# Reshaping a nanobody against a fungal DUF718 protein

The target is a DUF718 domain protein from the leotiomyceta group of fungi.

Target sequence: MSDELPRRFAQTIKLKPEHVAEYKQVHARVWPEVLAQNEQCNIRDYSIFYDDQSHYLFASFKYVGTDFASDMKRMAENPRVREWWKMTDAFQESLVPGAVSSESVEPSWWKPIEEVFYQP

Starting nanobody: QVQLQESGGGLVQPGGSLRLSCAASGFTISNKDMGWFRQAPGKEREFVAASRSSSGRTNYADSVKGRFTISTDNAKNTVYLQMNSLNSGDTAVYYCAAALYFSGITIRPGDVFYWGQGTQVTVSS

A model of the two together, with the target as the first chain:
């Protein structure tokens, strides 16, 4: 067993209830440039789940690259990705005190959450 | 502006102890995996220890298990490395590191978002 297994991440944020239909609509047809950037930055198996009682979104993804900080910087420099984030940020309410947008590195817009179980 | 500032390095005799500190500014350590790496001359930077601030879970390189202890003080936004029973193989520059939560608690160099500038530890023989 090596330390080279894909890294896995999970994150959570609130979705504003009045924007649920819009959120689902835009994610049914994510812009090709955003999808391509995710792939180019070594993001795989990206899922977002929504709970309609709590209004929480839960995201998970795998990272298969070798330099996460560099890949995330590349992603944040893409103008189409920033345009996408500006739209999706408007649907969401951060759980992280002081967070203002997806473009802020600290505090983060999505709240990182811990993996407590994994079975390959 | 993010900064990791290490301190506590120095010259120590074999069998001795040192305590390293790493003060973080520009971010809150409570949402990160915090760790220590070290680099001896002519060698690659290697993992030493990590702590998941949210749970307090830790992981250590085999070469330091039982001798080194990582800890955090969230109120002071500071991470520590207590190093006991030092030997000449521990001579290196020690770097503080911050990474996002990963599926494993072992941090690889490529996982690191923020590095400190390093503090020298020298074990005289």

The site combines the target's hydrophobic Phe9, Phe68 and Pro112 with charged Arg7, Glu106 and Glu114. The nanobody engages it mostly through its third binding loop, CDR3, helped by CDR1 and CDR2. Numbering runs sequentially along each chain, without an antibody scheme.

Nothing here is measured in a lab: every structure and outcome is a computed prediction.

## Step 1: G110R

In simulations, this variant binds more favorably than the starting design. The CDR3 glycine makes a backbone hydrogen bond with target Phe68. Arginine keeps that bond and adds a side chain that rests against target Thr66, while binder Phe113 picks up target Val105. The extra packing may explain the gain, and G110R enters the working design.

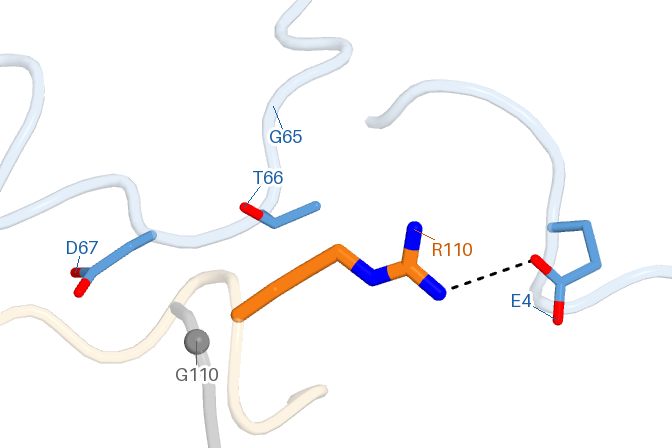
G110R near target Glu4, Thr66 and Asp67, with the old residue gray, the new one orange and target residues blue. Throughout, dashed lines are the polar contacts of just the one model drawn; the text follows the consensus of the predictions, so the two can differ.

## Step 2: S55A and F113M

This variant is predicted to keep about the same affinity. Binder position 55 grazes target Glu114 either way. Methionine gives up Phe113's packing against target Phe68, Ala69, Met72 and Val105, suggesting that the ring is dispensable. Neither substitution is kept.

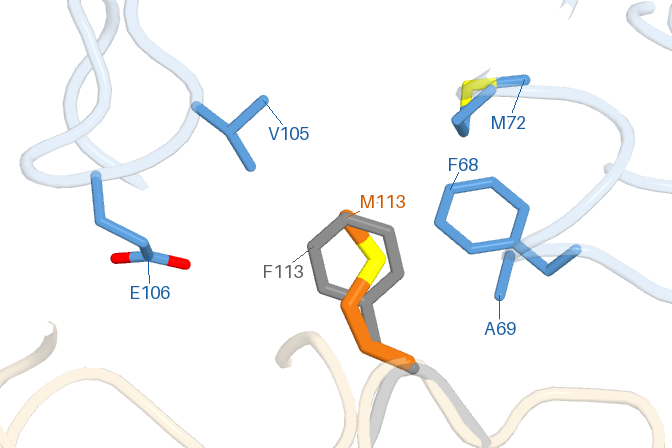
F113M beside target Phe68, Ala69, Met72 and Val105.

## Step 3: L100P

L100P is likely a major setback. Proline contacts target Phe9 and Phe68 just as leucine does, so the local contacts don't explain it. Its ring restricts the backbone and may strain CDR3. Leucine stays.

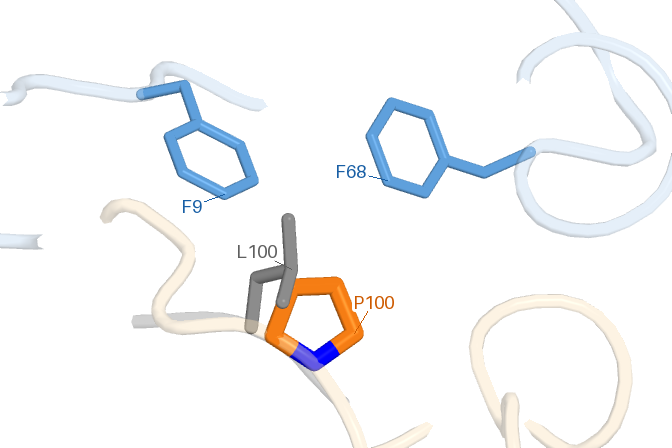
L100P beside target Phe9 and Phe68.

## Step 4: K32Y, Y101W, I107L and R108S

The modelled variant binds less favorably than the working design. In CDR1, Tyr32 replaces a salt bridge to target Glu106 with a hydrogen bond and packing. In CDR3, Trp101 extends to target Ile113 and Glu114, but Leu107 and Ser108 make little contact, and Phe102 loses target Phe68. The missing charge pair is one possible cause among several, and the set is dropped.

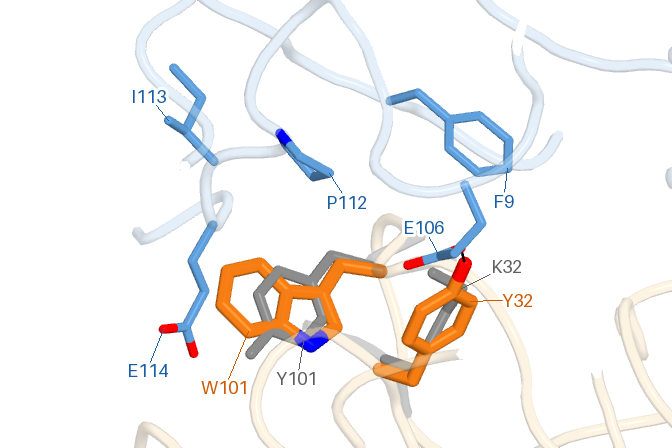
Y101W and K32Y with target Glu106, Pro112, Ile113 and Glu114.

## Step 5: R52K, S103A, I107V and D111E

This variant is predicted to lose much of its affinity and is discarded. It cannot be placed reliably on the target. In the working design, Arg52 and Asp111 form salt bridges with target Glu114 and Arg7 respectively, Ser103 hydrogen-bonds to the backbone of target Arg8, and Ile107 brushes Arg7. Every charge is preserved, so side-chain geometry or the serine hydroxyl may matter.

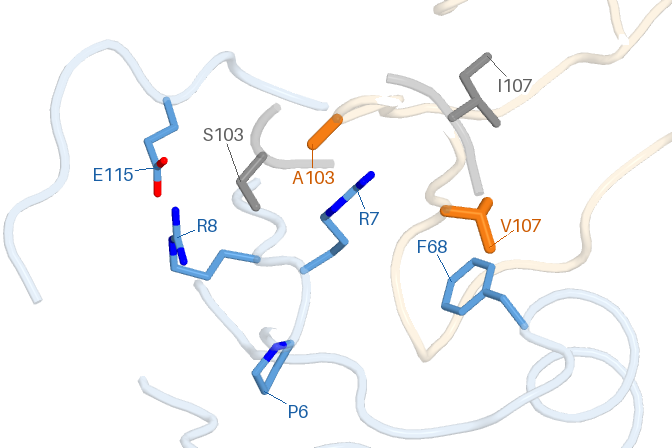
S103A and I107V, laid onto the earlier design's pose, near target Pro6, Arg7 and Arg8.

## Step 6: R108S

R108S is likely a wash. Arginine bonds to the backbone of target Asp3 but lies against the similarly charged Arg7. Serine bonds to target Glu4 instead, while binder Arg110 gains contacts with target Leu5 and Arg7, perhaps compensating. The working design is unchanged.

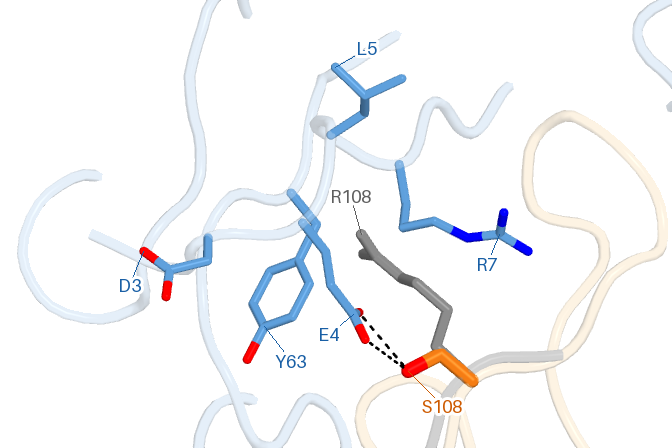
R108S among target Asp3, Glu4, Leu5 and Arg7.

## Step 7: K32Y, F102D, S103W and D111W

In simulations, this variant binds far less favorably, with no dependable placement. The substitutions remove the binder's salt-bridge partners for target Glu106 and Arg7 and replace the small serine beside Arg8 with a bulky ring. They also put a charge where binder Phe102 meets target Arg7, Phe9, Tyr63 and Phe68. Any of these could hurt, and none is kept.

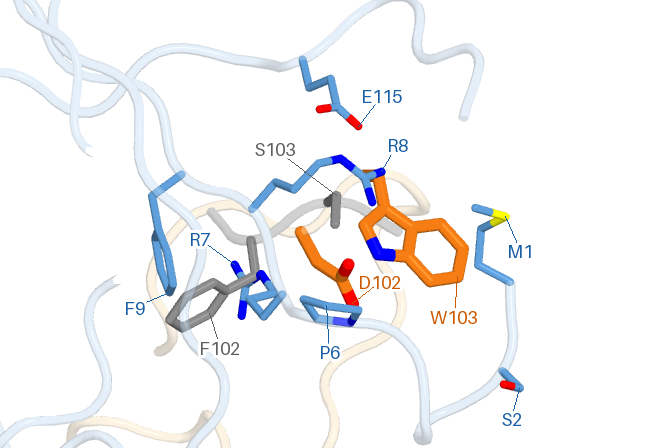
S103W and F102D near target Arg7, Arg8 and Phe9.

## Step 8: L100G, S103L, R110A and D111N

Predicted affinity falls sharply, and the complex is too uncertain to read. These CDR3 substitutions remove the side chains that pack against target Phe9, Phe68 and Thr66, the hydroxyl facing Arg8 and the charge paired with Arg7. Their individual costs cannot be separated, and all are dropped.

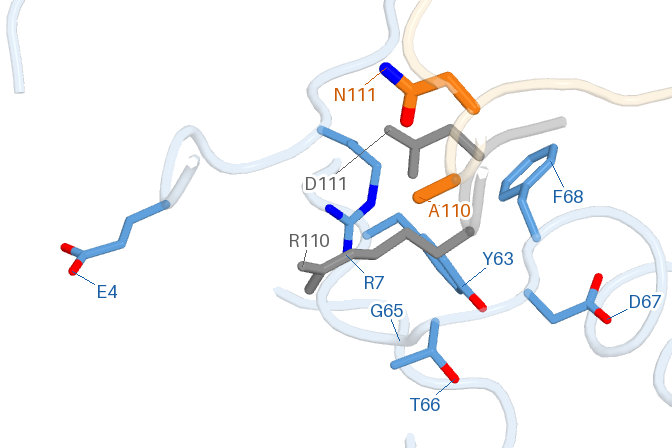
R110A and D111N near target Arg7, Thr66 and Phe68.

## Step 9: F102N and R110D

This pair is likely a large step backward. Binder Asn102 still touches target Arg7 and Phe9 but lacks phenylalanine's reach to Tyr63 and Phe68. Binder Asp110 retains arginine's contacts, yet brings negative charge near target Glu4 and Asp67. Lost aromatic packing and repulsion are both plausible causes. Neither substitution stays.

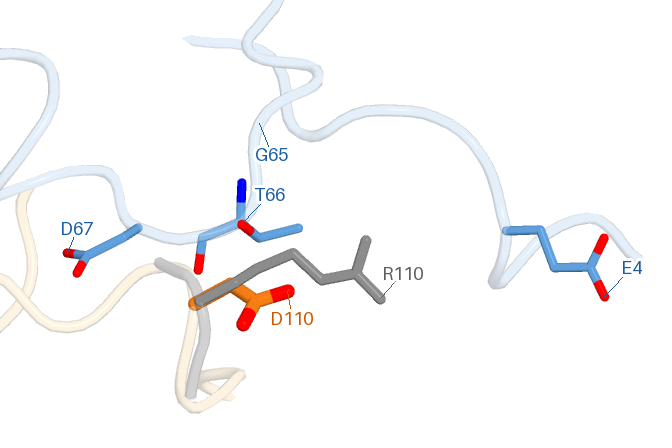
R110D near target Glu4, Thr66 and Asp67.

## Step 10: Y101M, T106H, R108S and F113M

In the modelled complex, this variant binds more favorably, and it becomes the working design. Binder Met101 keeps the contact with target Pro112, while His106 trades a backbone hydrogen bond to target Arg7 for packing against Ser2. Binder Ser108 hydrogen-bonds to target Asp3 and Arg7, and Met113 packs only against target Phe68.

Binder Arg110 also reaches the backbone of target Asp3 and Leu5. R108S and F113M looked neutral earlier, so the gain may come from the other two substitutions or from the combination.

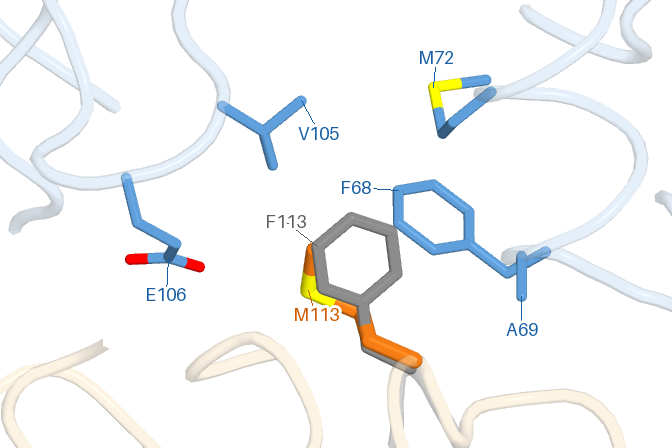
F113M with target Phe68, Ala69, Met72 and Val105.

## Step 11: S55A and I105L

This variant is expected to hold its affinity. Binder position 55 still only skims target Glu114, and position 105 makes no lasting contact with either side chain, which fits the flat result. The pair is not carried forward.

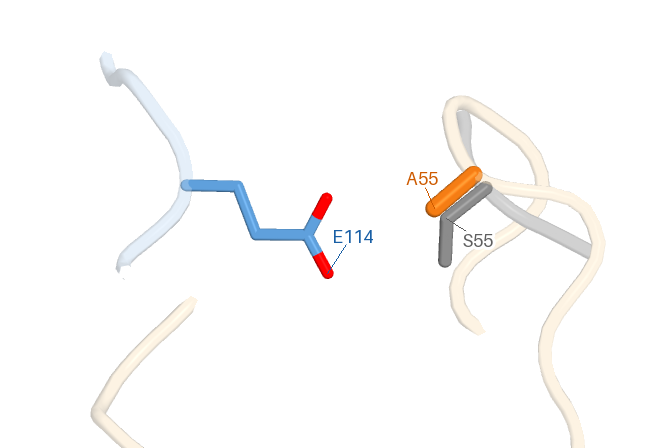
S55A beside target Glu114.

## Step 12: S55V and M101Y

These substitutions are likely a setback. Binder Val55 now packs against target Glu114, but the restored Tyr101 only brushes target Pro112, and binder His106 loses target Ser2. Looser CDR3 packing could be responsible, as could a greasy valine crowding a charged group. Ser55 and Met101 stay.

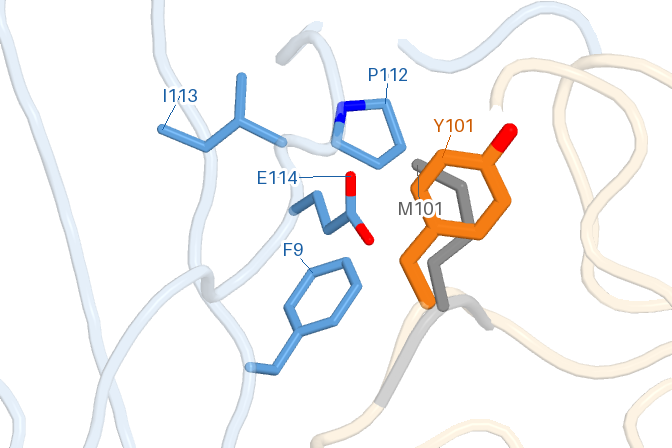
M101Y near target Phe9, Pro112, Ile113 and Glu114.

## Step 13: I105L and I107L

Simulations have this variant binding more favorably, and both leucines join the working design. Neither position touches the target steadily, before or after. Elsewhere, binder Met101 gains target Ile113 and Glu114, while Phe102, His106 and Ser108 each lose a contact. Moving the side-chain branch point may change how CDR3 settles, but the contacts offer no clear explanation.

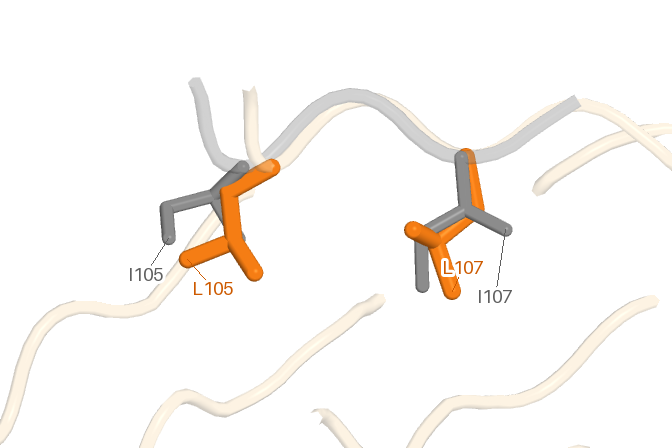
I105L and I107L, with no target residue close enough to be drawn.

## Step 14: L100K, S108I, R110H and D111R

This variant suffers a large predicted loss of affinity and has no trustworthy placement. Binder Lys100 would bring charge to target Phe9 and Phe68, and Arg111 would face target Arg7 with a like charge. The binder also gives up the small Ser108 beside target Asp3 and the long, hydrogen-bonding Arg110. All may contribute, and the set is dropped.

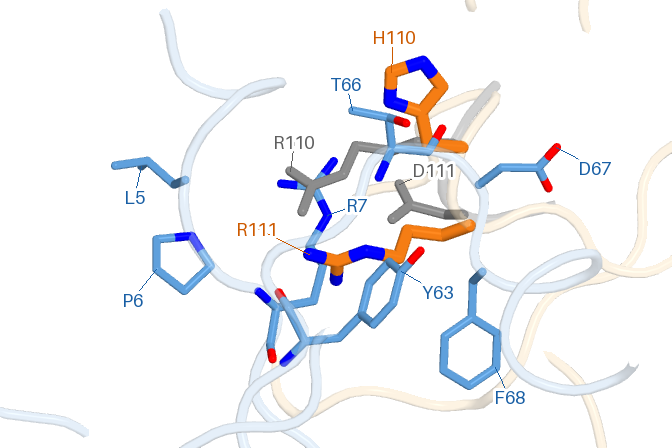
R110H and D111R, laid onto the earlier design's pose, near target Leu5, Arg7, Thr66 and Phe68.

## Step 15: G26L

G26L probably makes little difference. Both residues only graze target Glu106, so this CDR1 position seems to tolerate bulk without benefiting from it. Glycine stays.

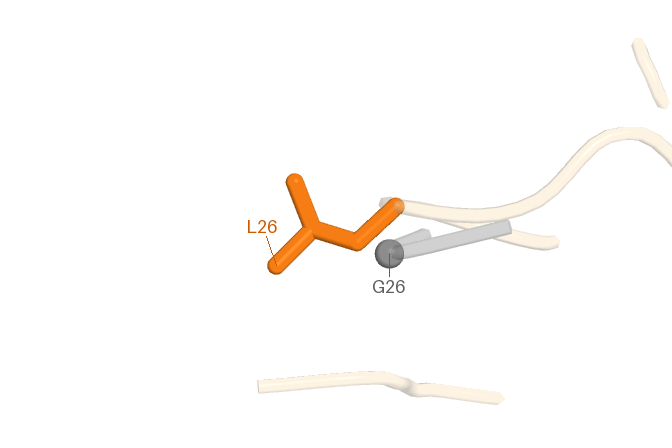
G26L, with no target residue near enough to be drawn.

## Step 16: F27Y

In simulations, F27Y binds far less favorably and is not kept. The CDR1 ring still lies against target Glu106, and binder Thr28 even gains a backbone hydrogen bond to that glutamate. However, binder Tyr114 loses both its hydrogen bond and its packing there, and Met101 loses target Glu114. One added hydroxyl appears to rearrange the network around Glu106.

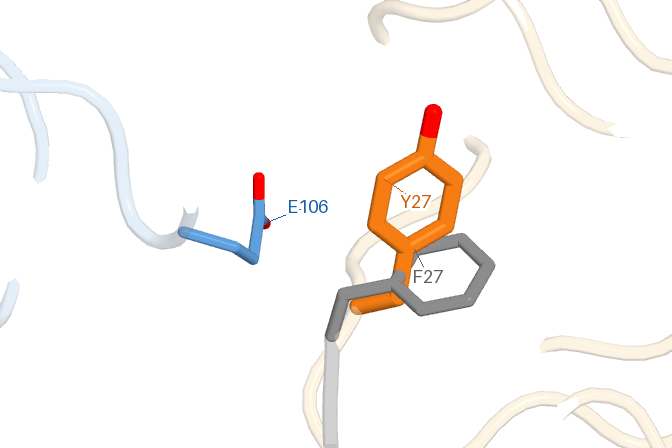
F27Y beside target Glu106.

## What this target wants

The best design comes from step 13 and carries Y101M, I105L, T106H, I107L, R108S, G110R and F113M, all in CDR3. Its interface is confidently modelled, and it is predicted to bind far better than the start.

Final sequence: QVQLQESGGGLVQPGGSLRLSCAASGFTISNKDMGWFRQAPGKEREFVAASRSSSGRTNYADSVKGRFTISTDNAKNTVYLQMNSLNSGDTAVYYCAAALMFSGLHLSPRDVMYWGQGTQVTVSS

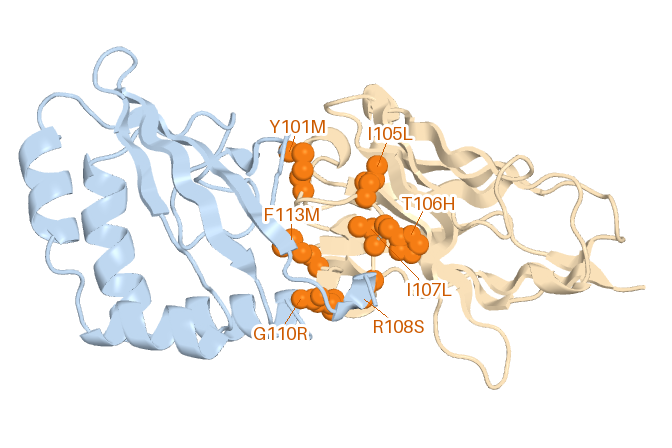
The final complex, with the target pale blue, the binder pale orange and side chains that differ from the start as orange spheres.

The predictions favor a hydrophobic center, with binder Leu100 against target Phe9 and Phe68, Phe102 against Arg7 and Phe9, and flexible Met101 along Pro112 to Glu114. Beside them, the binder's small, polar Ser103 bonds to the target strand at Arg8.

Around that center, they favor matched polar partners. Binder Asp111 pairs with target Arg7, Lys32 with Glu106, and Arg52 and Arg57 with Glu114. Binder Phe27 and Tyr114 also hold target Glu106. Binder Arg110, the only gain isolated by a single substitution, packs against target Thr66 and bonds to nearby backbone. Binder positions 26, 108 and 113 tolerate some change, and the leucine pair at 105 and 107 seems to help indirectly.

The predictions argue against proline at binder position 100 and tyrosine at 27. Less directly, because these changes came in groups, they discourage polar residues at 100 or 102, an acid at 110, and replacing Lys32, Ser103 or Asp111.